Mutations in an antibody Fv modelled against a Methylobacterium anticodon-binding domain-containing protein

The target was an anticodon-binding domain-containing protein from Methylobacterium, with the sequence: MDSGSRRATAALLARLKEGLAAGYDQFVIGPDEMAAAYGVGAQTEILQDLGPGWHVRYDEGDLIVSRNIPKEAAIDQVEQKLTEIVLSLG

The starting heavy (HC) and light (LC) chain variable domains, each numbered sequentially, were: VH: QVQLKESGPGLVAPSQSLSITCTVSGFSLTDNDIHWVRQPPGKGLEWLGVISSFGTVNYNSALMSRLSINRDNSKSQVFLKLNSLQTDDTAIYYCARGNFFSPYNLDYWGQGTLVTVSA VL: DIQMTQSPASLSASVGETVTITCRASENINYNLAWYQHKQGKSPQLLVYNADRLAEGVPSRFSGSGSGTQFSLKINSLQPEDFGSYYCQHATHRRVTFGGGTKLEIK

Co-folded model of the target and the binder:
Amino acid sequence: MDSGSRRATAALLARLKEGLAAGYDQFVIGPDEMAAAYGVGAQTEILQDLGPGWHVRYDEGDLIVSRNIPKEAAIDQVEQKLTEIVLSLG
Amino acid sequence: QVQLKESGPGLVAPSQSLSITCTVSGFSLTDNDIHWVRQPPGKGLEWLGVISSFGTVNYNSALMSRLSINRDNSKSQVFLKLNSLQTDDTAIYYCARGNFFSPYNLDYWGQGTLVTVSA
Amino acid sequence: DIQMTQSPASLSASVGETVTITCRASENINYNLAWYQHKQGKSPQLLVYNADRLAEGVPSRFSGSGSGTQFSLKINSLQPEDFGSYYCQHATHRRVTFGGGTKLEIK
């Protein structure tokens, strides 16, 4: 994963974190965002980044991501992964 | 504060082209999708197309041969062009913002601009 | 392409009544459905997203429900300011589809 893909993944995770904080518990990730962040295999890779307690499925080429865990736990998971990615870019 | 404003020609003759500019403020075009929607008199809402925050364009398939959508991020402007106008292209034309967190939810709309296609 | 069938096309009701507007998708769209209010002379306004989530500032007398192919918008204790047209909407990255609309007239 090159620096551009890692930056795109960080942007995606930041969006999810902000959405969780705003009360969203399901997210739609379009093909452009998927390709920028993960390329091929986005469903598997985003589940690895998010960790346990998430459900992912496709809907007409969009990736639908929803949490199965409490909001605060989901925010903590996303923030931890986002921090790891940001540090690895530096 | 989020704002969108459409600017269009008002009256246009058939067979000519329509150009409408959506000027936005309070957000970046690189963060939000911009959609175009119209409403013909006495009819419902009709989606025309979208330019995504990534710059990807998708059109209503029924109109795609006549539509183009472009943007200038530095001017905070999105442009709609519709060619080969007919009288049934008369409508109020809106631009609308896709929400940052849920981009298919059109959370802010411009005031709309009436375009009349008449000889 | 997905078709959104909205019913009724028009509806008359008195202030204080409860009304329900329905929207049917031609195929399973899970929860990816929104509702808009459009009053004459104004821009459309988002009411509900993800089938049952109220947009900010929308009164709690509005509620959305449904999943899959069948969805409803319910307005409890109808107020004079609630008259106008209502549209359901499904979207993907490639297209947005609106229902045909429901005109709500207050008696």
């Amino acid at each position: 994963m090159d620096s551009g893909s890692r930056r795109a993944t960080a942007a995606l995770l930041a969006r999810l974190k902000e959405g969780l904080a705003a009360g969203y518990d399901q997210f739609v990730i379009g093909p452009d965002e998927m390709a920028a962040a993960y390329g091929v295999g986005a469903q598997t890779e985003i589940l690895q980044d998010l960790g346990p307690g998430w459900h992912v499925r496709y809907d007409e080429g969009d990736l639908i991501v929803s949490r199965n865990i409490p909001k605060e736990a989901a925010i903590d998971q996303v923030e931890q992964k986002l921090t790891e990615i940001v540090l690895s870019l530096g | 504060q989020v704002q969108l404003k459409e600017s269009g020609p008002g009256l246009v003759a058939p067979s000519q082209s329509l150009s409408i500019t959506c000027t936005v403020s309070g957000f970046s075009l690189t963060d939000n999708d911009i959609h175009w929607v119209r409403q013909p008199p006495g009819k419902g809402l009709e989606w025309l197309g979208v330019i995504s925050s990534f710059g990807t364009v998708n059109y209503n398939s029924a109109l795609m041969s006549r539509l183009s959508i472009n943007r200038d991020n530095s001017k905070s402007q999105v442009f709609l062009k519709l060619n080969s106008l007919q009288t049934d292209d008369t409508a109020i034309y809106y631009c609308a913002r896709g929400n940052f967190f849920s981009p298919y939810n059109l959370d802010y709309w411009g005031q709309g601009t009436l375009v009349t296609v008449s000889a | 392409d997905i078709q959104m069938t909205q019913s009724p096309a028009s509806l008359s009701a008195s202030v204080g009544e409860t009304v329900t507007i329905t929207c049917r998708a031609s195929e399973n769209i899970n929860y990816n459905l929104a509702w808009y209010q459009h009053k004459q002379g104004k821009s459309p306004q988002l009411l509900v997203y993800n089938a049952d989530r109220l947009a900010e500032g929308v009164p709690s007398r509005f509620s959305g429900s449904g999943s899959g192919t069948q969805f409803s918008l319910k307005i409890n204790s109808l107020q004079p300011e609630d008259f106008g047209s209502y549209y359901c909407q499904h979207a993907t990255h490639r297209r947005v589809t609106f229902g045909g609309g429901t005109k709500l007239e207050i008696k």

All structures were computer models, and the effects on binding were predicted from them rather than measured.

Applied to the starting sequence, the framework mutation LC Tyr49→Asp was predicted to favor binding. The tyrosine had packed against target Tyr24, whereas the aspartate hydrogen-bonded to it, and LC Arg53 gained both packing and a hydrogen bond with the same residue. A short, acidic side chain may have helped the arginine settle there. This variant became the parent sequence.

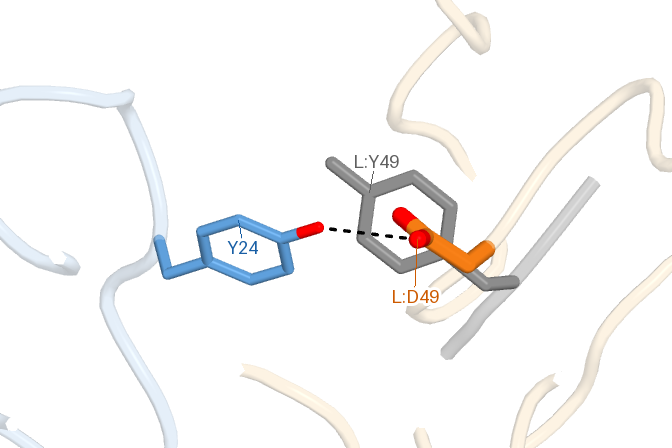
LC Tyr49→Asp beside target Tyr24, with the old side chain in gray, the new one in orange and the target in blue. Only one of the repeated predictions is pictured each time, with dashes for its possible hydrogen bonds; the discussion ignores those that don't recur across predictions.

The second trial concerned HC Pro103→Phe in CDR-H3, which left predicted binding about the same. The proline had grazed target Arg15 and Val28, and the phenylalanine packed against Val28 and Ile64. This added hydrophobic contact brought no evident benefit, and proline was kept.

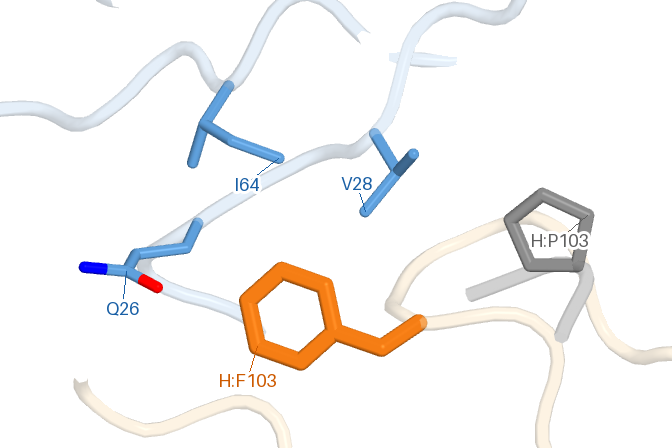
HC Pro103→Phe near target Gln26, Val28 and Ile64, with the old binder overlaid on the new pose.

Predicted binding by the HC Tyr104→Phe variant, also in CDR-H3, fell far below that of the parent sequence. Both rings packed against target Val28, but only tyrosine packed against and hydrogen-bonded to Asp62. Since the two differ by just a hydroxyl, its bond to the carboxylate was probably a key anchor. Tyrosine stayed.

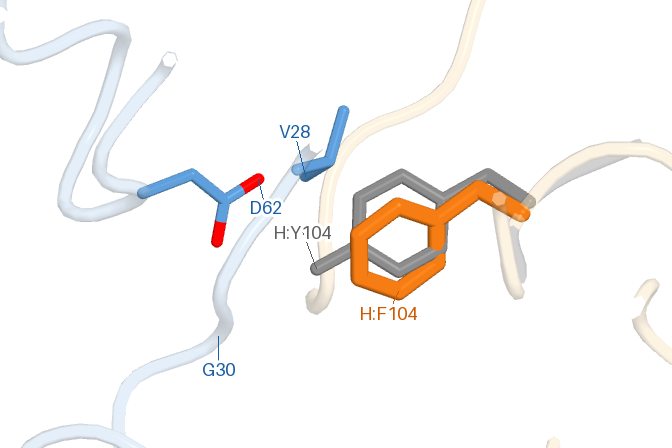
HC Tyr104→Phe with target Val28, Gly30 and Asp62.

In CDR-L1, LC Tyr31→Asn favored binding in the model. The tyrosine had made little contact with target Gln26, while the asparagine hydrogen-bonded to it. Amides both donate and accept hydrogen bonds, which may make asparagine a good partner for this glutamine. The mutation was carried forward.

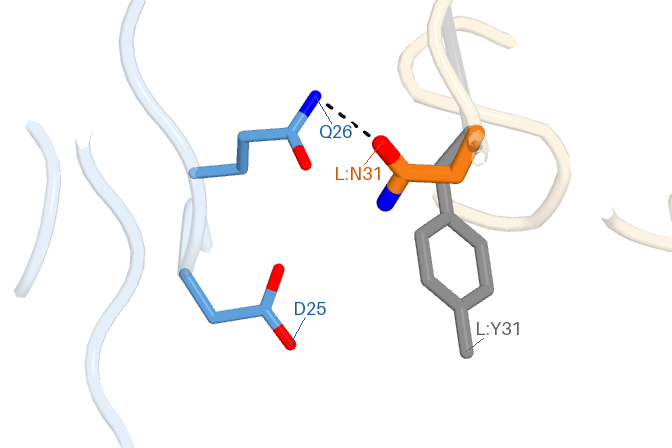
LC Tyr31→Asn with target Asp25 and Gln26.

The next trial combined HC Phe100→Lys in CDR-H3 with LC Asn30→His and LC Asn32→Met in CDR-L1. Together they were predicted to help binding. The lysine preserved the phenylalanine's packing against target Arg15, and added a backbone hydrogen bond to it and a salt bridge to Glu18 on the same helix. The histidine packed against target Arg57, as asparagine had, and also hydrogen-bonded to it. LC position 32 stayed peripheral, trading a faint contact with target Asp59 for others around Val28 and Ile64.

In addition, HC Phe101 gained packing against target Arg15, and LC Arg53 a hydrogen bond to the backbone of target Ala22. The new polar contacts plausibly explained the gain, but no mutation could be credited individually. All three entered the parent sequence.

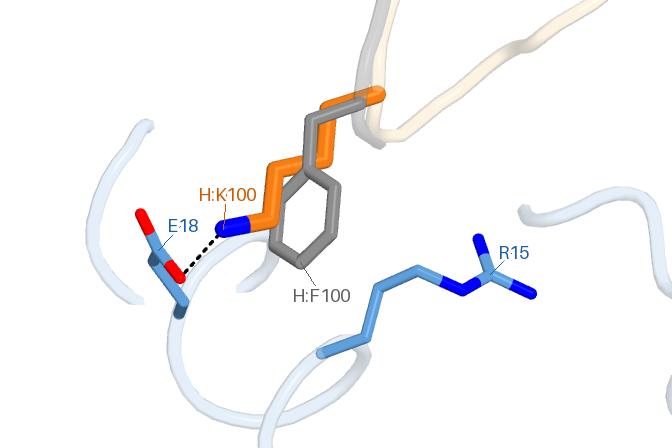
HC Phe100→Lys with target Arg15 and Glu18.

Computed binding by the CDR-H3 variant HC Phe101→Trp trailed that of the parent sequence. The phenylalanine lay against target Arg15, Glu18, Gly19, Tyr24 and Phe27. Tryptophan lost Arg15, reached Ala22 and formed a backbone-to-backbone hydrogen bond with Val28. The larger ring may have fitted less well between helix and strand despite these additions, and it was not adopted.

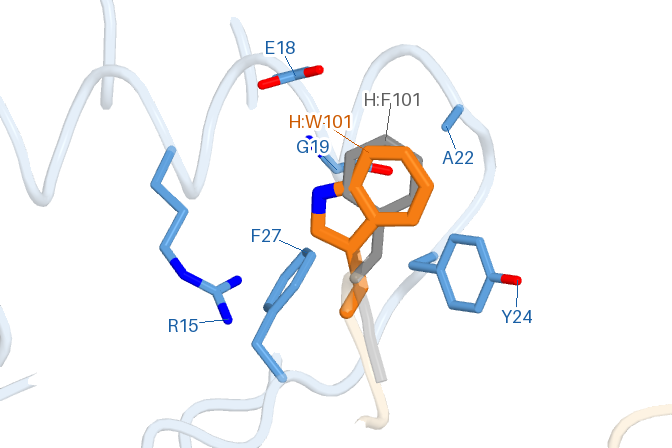
HC Phe101→Trp among target Arg15, Glu18, Gly19, Ala22, Tyr24 and Phe27.

Introduced into CDR-H2, HC Ser52→Trp was predicted to disfavor binding. Neither side chain did more than brush target Asp32, but HC Phe101 lost its packing against target Arg15 and Phe27. The bulky indole may have disturbed the seating of CDR-H3 while adding little of its own. Serine was retained.

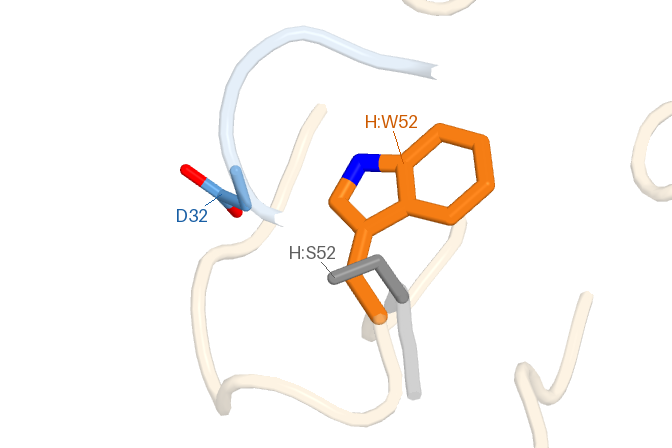
HC Ser52→Trp near target Asp32.

Another trial joined HC Phe54→Leu in CDR-H2, HC Tyr104→His, and LC Thr92→Lys in CDR-L3. The set was predicted to hurt binding severely. Leucine kept the packing against target Asp32 and exchanged Glu33 for Ala36. Lysine replaced a marginal contact with salt bridges to target Asp59 and Glu60. Histidine, however, held Val28 but lost Asp62, and LC His93 also lost its backbone hydrogen bond to that aspartate. The resemblance to HC Tyr104→Phe pointed to position 104 as a likely cause. None of the mutations was kept.

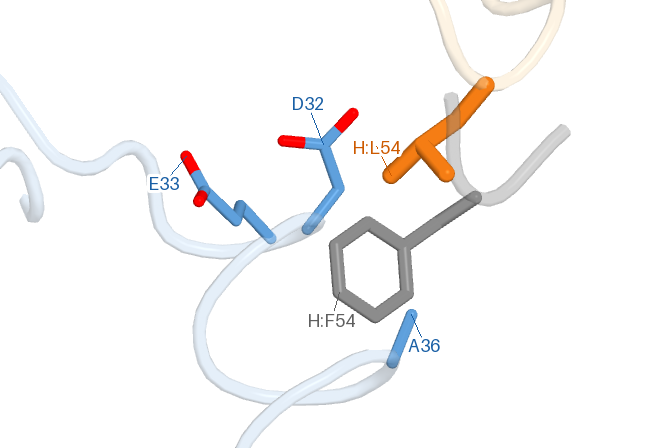
HC Phe54→Leu with target Asp32, Glu33 and Ala36.

Modelled binding by the variant carrying HC Phe54→Asn, LC Asp49→Phe and, in CDR-L2, LC Arg53→Met was far weaker than that of the parent sequence. Asparagine replaced packing against target Asp32 and Glu33 with a hydrogen bond to Asp32. Phenylalanine packed against target Tyr24, which the aspartate by then only grazed. Methionine, lacking hydrogen-bond donors in its side chain, gave up the arginine's bonds to target Ala22 and Tyr24, as well as its packing. That loss probably contributed, although it was not isolated. The set was discarded.

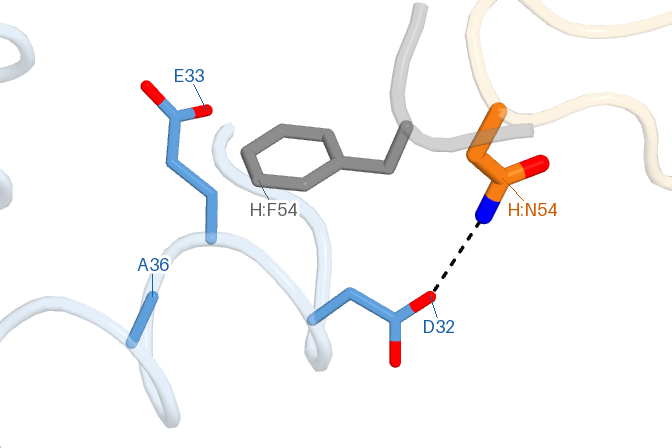
HC Phe54→Asn with target Asp32, Glu33 and Ala36.

In CDR-L3, LC His93→Leu disfavored binding in the model. The histidine had packed against target Pro31, Gly61 and Asp62, bonding to Asp62 through both backbone and side chain. Leucine packed only against Glu60. HC Tyr104 also lost its packing against target Asp62, and LC His30 its hydrogen bond to target Arg57. A nonpolar side chain appeared ill suited to this acidic site, so histidine remained.

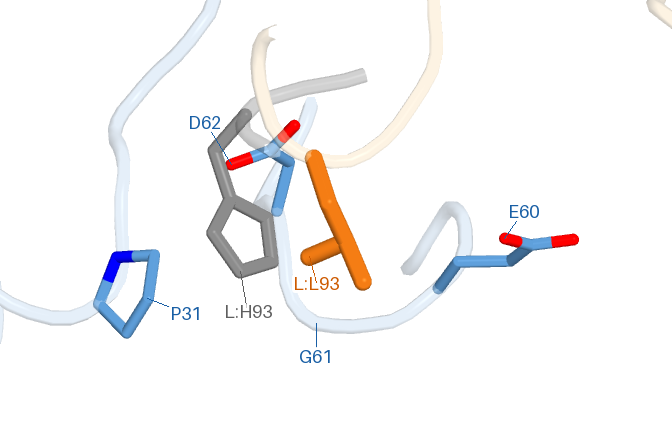
LC His93→Leu with target Pro31, Glu60, Gly61 and Asp62.

The following trial grouped HC Ser52→Asp, HC Ser102→Gly in CDR-H3 and LC Asn50→Thr in CDR-L2. They were predicted to hurt binding. The aspartate placed a negative charge near target Asp32, while positions 102 and 50 made only glancing contacts, before and after, around target Tyr24, Gln26 and Val28. HC Phe101 again lost target Arg15 and Phe27. Charge repulsion or a loop loosened by glycine could have been responsible, and the parent sequence was unchanged.

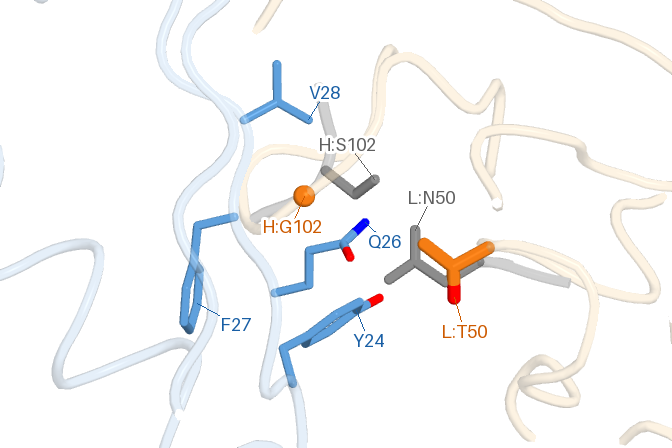
HC Ser102→Gly and LC Asn50→Thr near target Tyr24, Gln26, Phe27 and Val28.

With HC Phe54→Leu alone, predicted binding resembled that of the parent sequence. Leucine packed against target Asp32 and Glu33 just as phenylalanine had, and HC Ser52 and Thr56 gained contacts with that aspartate. An aromatic ring thus seemed unnecessary, and the large drop in the earlier combination containing this leucine probably arose from its companions. Phenylalanine was kept.

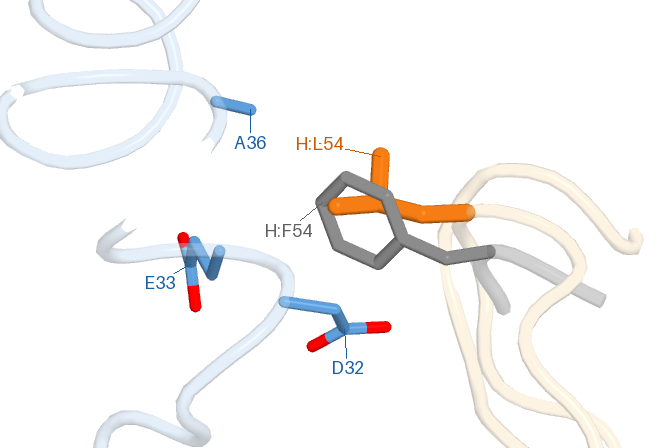
HC Phe54→Leu, as a single mutation, with target Asp32, Glu33 and Ala36.

Applied to the parent sequence, HC Ser102→Leu was computed to be roughly neutral for binding. Leucine packed against target Tyr24, which serine had scarcely reached, and nearby CDR-H3 residues gained contacts. Meanwhile, LC Asn31 and Arg53 lost their hydrogen bonds to target Gln26 and Ala22, respectively, and HC Tyr104 its packing against target Asp62. Gains and losses may have cancelled, and serine stayed.

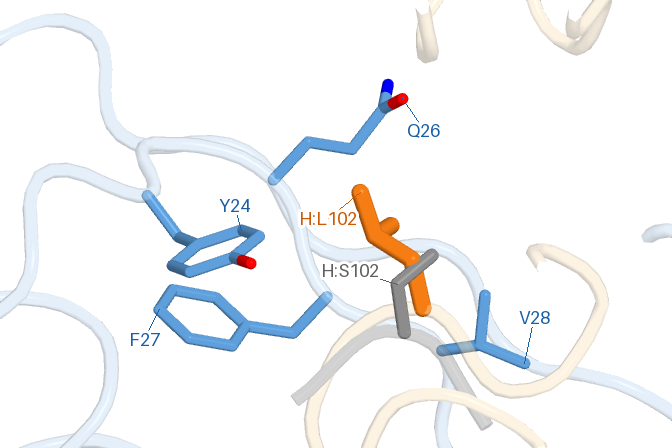
HC Ser102→Leu with target Tyr24, Gln26, Phe27 and Val28.

A further trial examined LC Asn50→Phe, which made little difference to predicted binding. The asparagine had only skimmed target Gln26, whereas the ring packed against Tyr24, Gln26 and Val28. Loss of the hydrogen bond between LC His30 and target Arg57 may have offset this packing. The mutation was not carried forward.

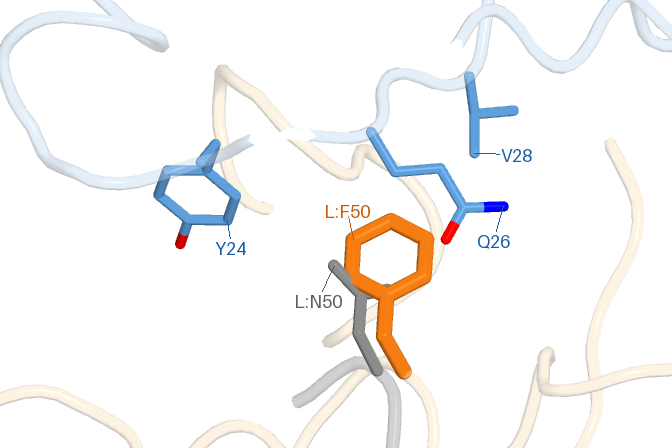
LC Asn50→Phe with target Tyr24, Gln26 and Val28.

Predicted binding by the variant with HC Ser102→Gly, LC Asp49→Val and LC Thr92→Arg lagged far behind that of the parent sequence. Glycine made only faint contacts, and valine had no stable contact with the target. Arginine formed salt bridges to target Asp59 and Glu60, but HC Tyr104 lost its hydrogen bond and packing with target Asp62, and HC Phe54 its packing against target Asp32. Release of Asp62 again accompanied a large drop, though the responsible mutation was unclear. All three were dropped.

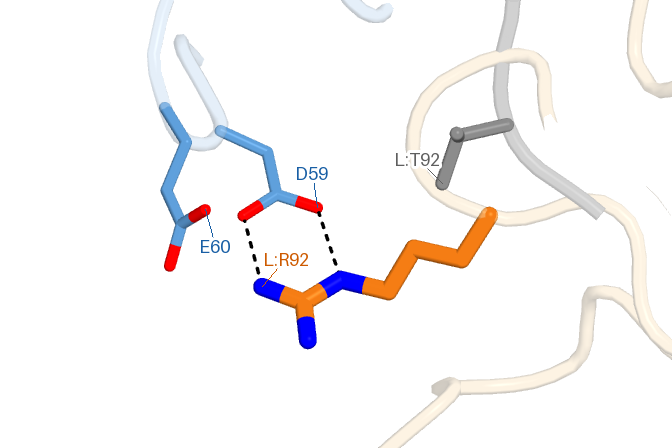
LC Thr92→Arg with target Asp59 and Glu60, with the old binder overlaid on the new pose.

On its own, LC His93→Arg was predicted to disfavor binding. Arginine preserved the packing against target Pro31, Gly61 and Asp62 and added Glu60, but a salt bridge to Asp62 replaced the histidine's backbone and side-chain hydrogen bonds. HC Tyr104 also lost its packing against that aspartate. Taken with the leucine result, this suggested that the site rewarded histidine's hydrogen-bonding geometry more than charge or bulk. Histidine was retained.

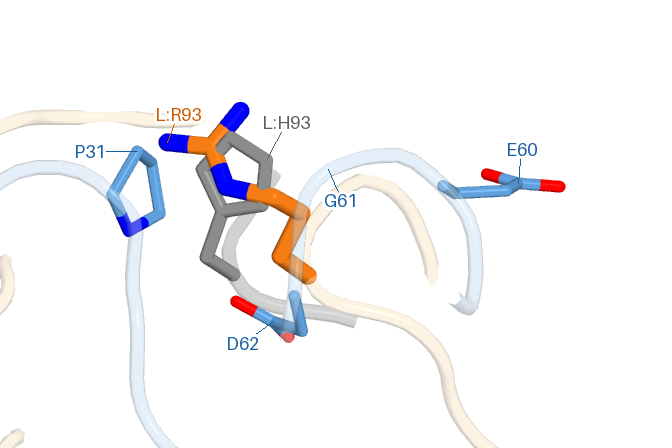
LC His93→Arg with target Pro31, Glu60, Gly61 and Asp62.

The best design overall carried HC Phe100→Lys with LC Asn30→His, Tyr31→Asn, Asn32→Met and Tyr49→Asp. It was predicted to bind far better than the starting design, with a confidently modelled interface. Its sequence was: VH: QVQLKESGPGLVAPSQSLSITCTVSGFSLTDNDIHWVRQPPGKGLEWLGVISSFGTVNYNSALMSRLSINRDNSKSQVFLKLNSLQTDDTAIYYCARGNKFSPYNLDYWGQGTLVTVSA VL: DIQMTQSPASLSASVGETVTITCRASENIHNMLAWYQHKQGKSPQLLVDNADRLAEGVPSRFSGSGSGTQFSLKINSLQPEDFGSYYCQHATHRRVTFGGGTKLEIK

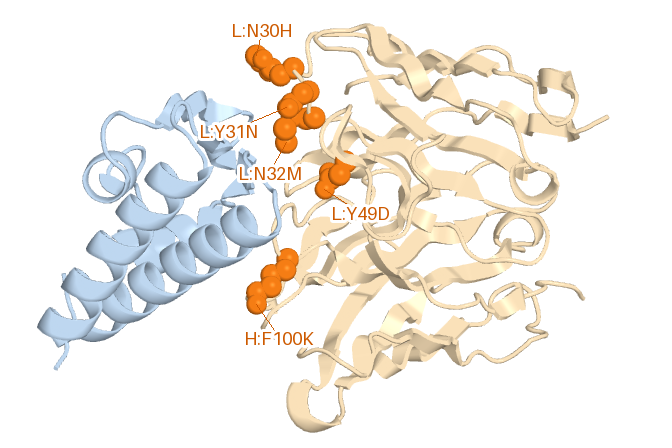
The whole final complex, with the target in pale blue, the binder in pale orange and the side chains that differ from the start as orange spheres.

Overall, the predictions favored a binder that held target Asp62 through both the HC Tyr104 hydroxyl and LC His93. At the target helix bearing Arg15 and Glu18, they preferred phenylalanine to tryptophan at HC 101, with lysine at HC 100 as part of a beneficial set. Around target Tyr24 they favored aspartate at LC 49 alongside LC Arg53, and along the target strands, hydrogen-bonding residues: LC Asn31 for Gln26 and, less certainly, LC His30 for Arg57. Either phenylalanine or leucine served at HC 54 against target Asp32 and Glu33.

The predictions argued against replacing HC Tyr104 or LC His93, against bulk at HC 52 and, more tentatively, against an acid there or the removal of LC Arg53. Extra hydrophobic packing from HC 102, HC 103 or LC 50 gave no clear gain. Salt bridges from LC 92 to target Asp59 and Glu60 did not rescue variants that had loosened their hold on Asp62.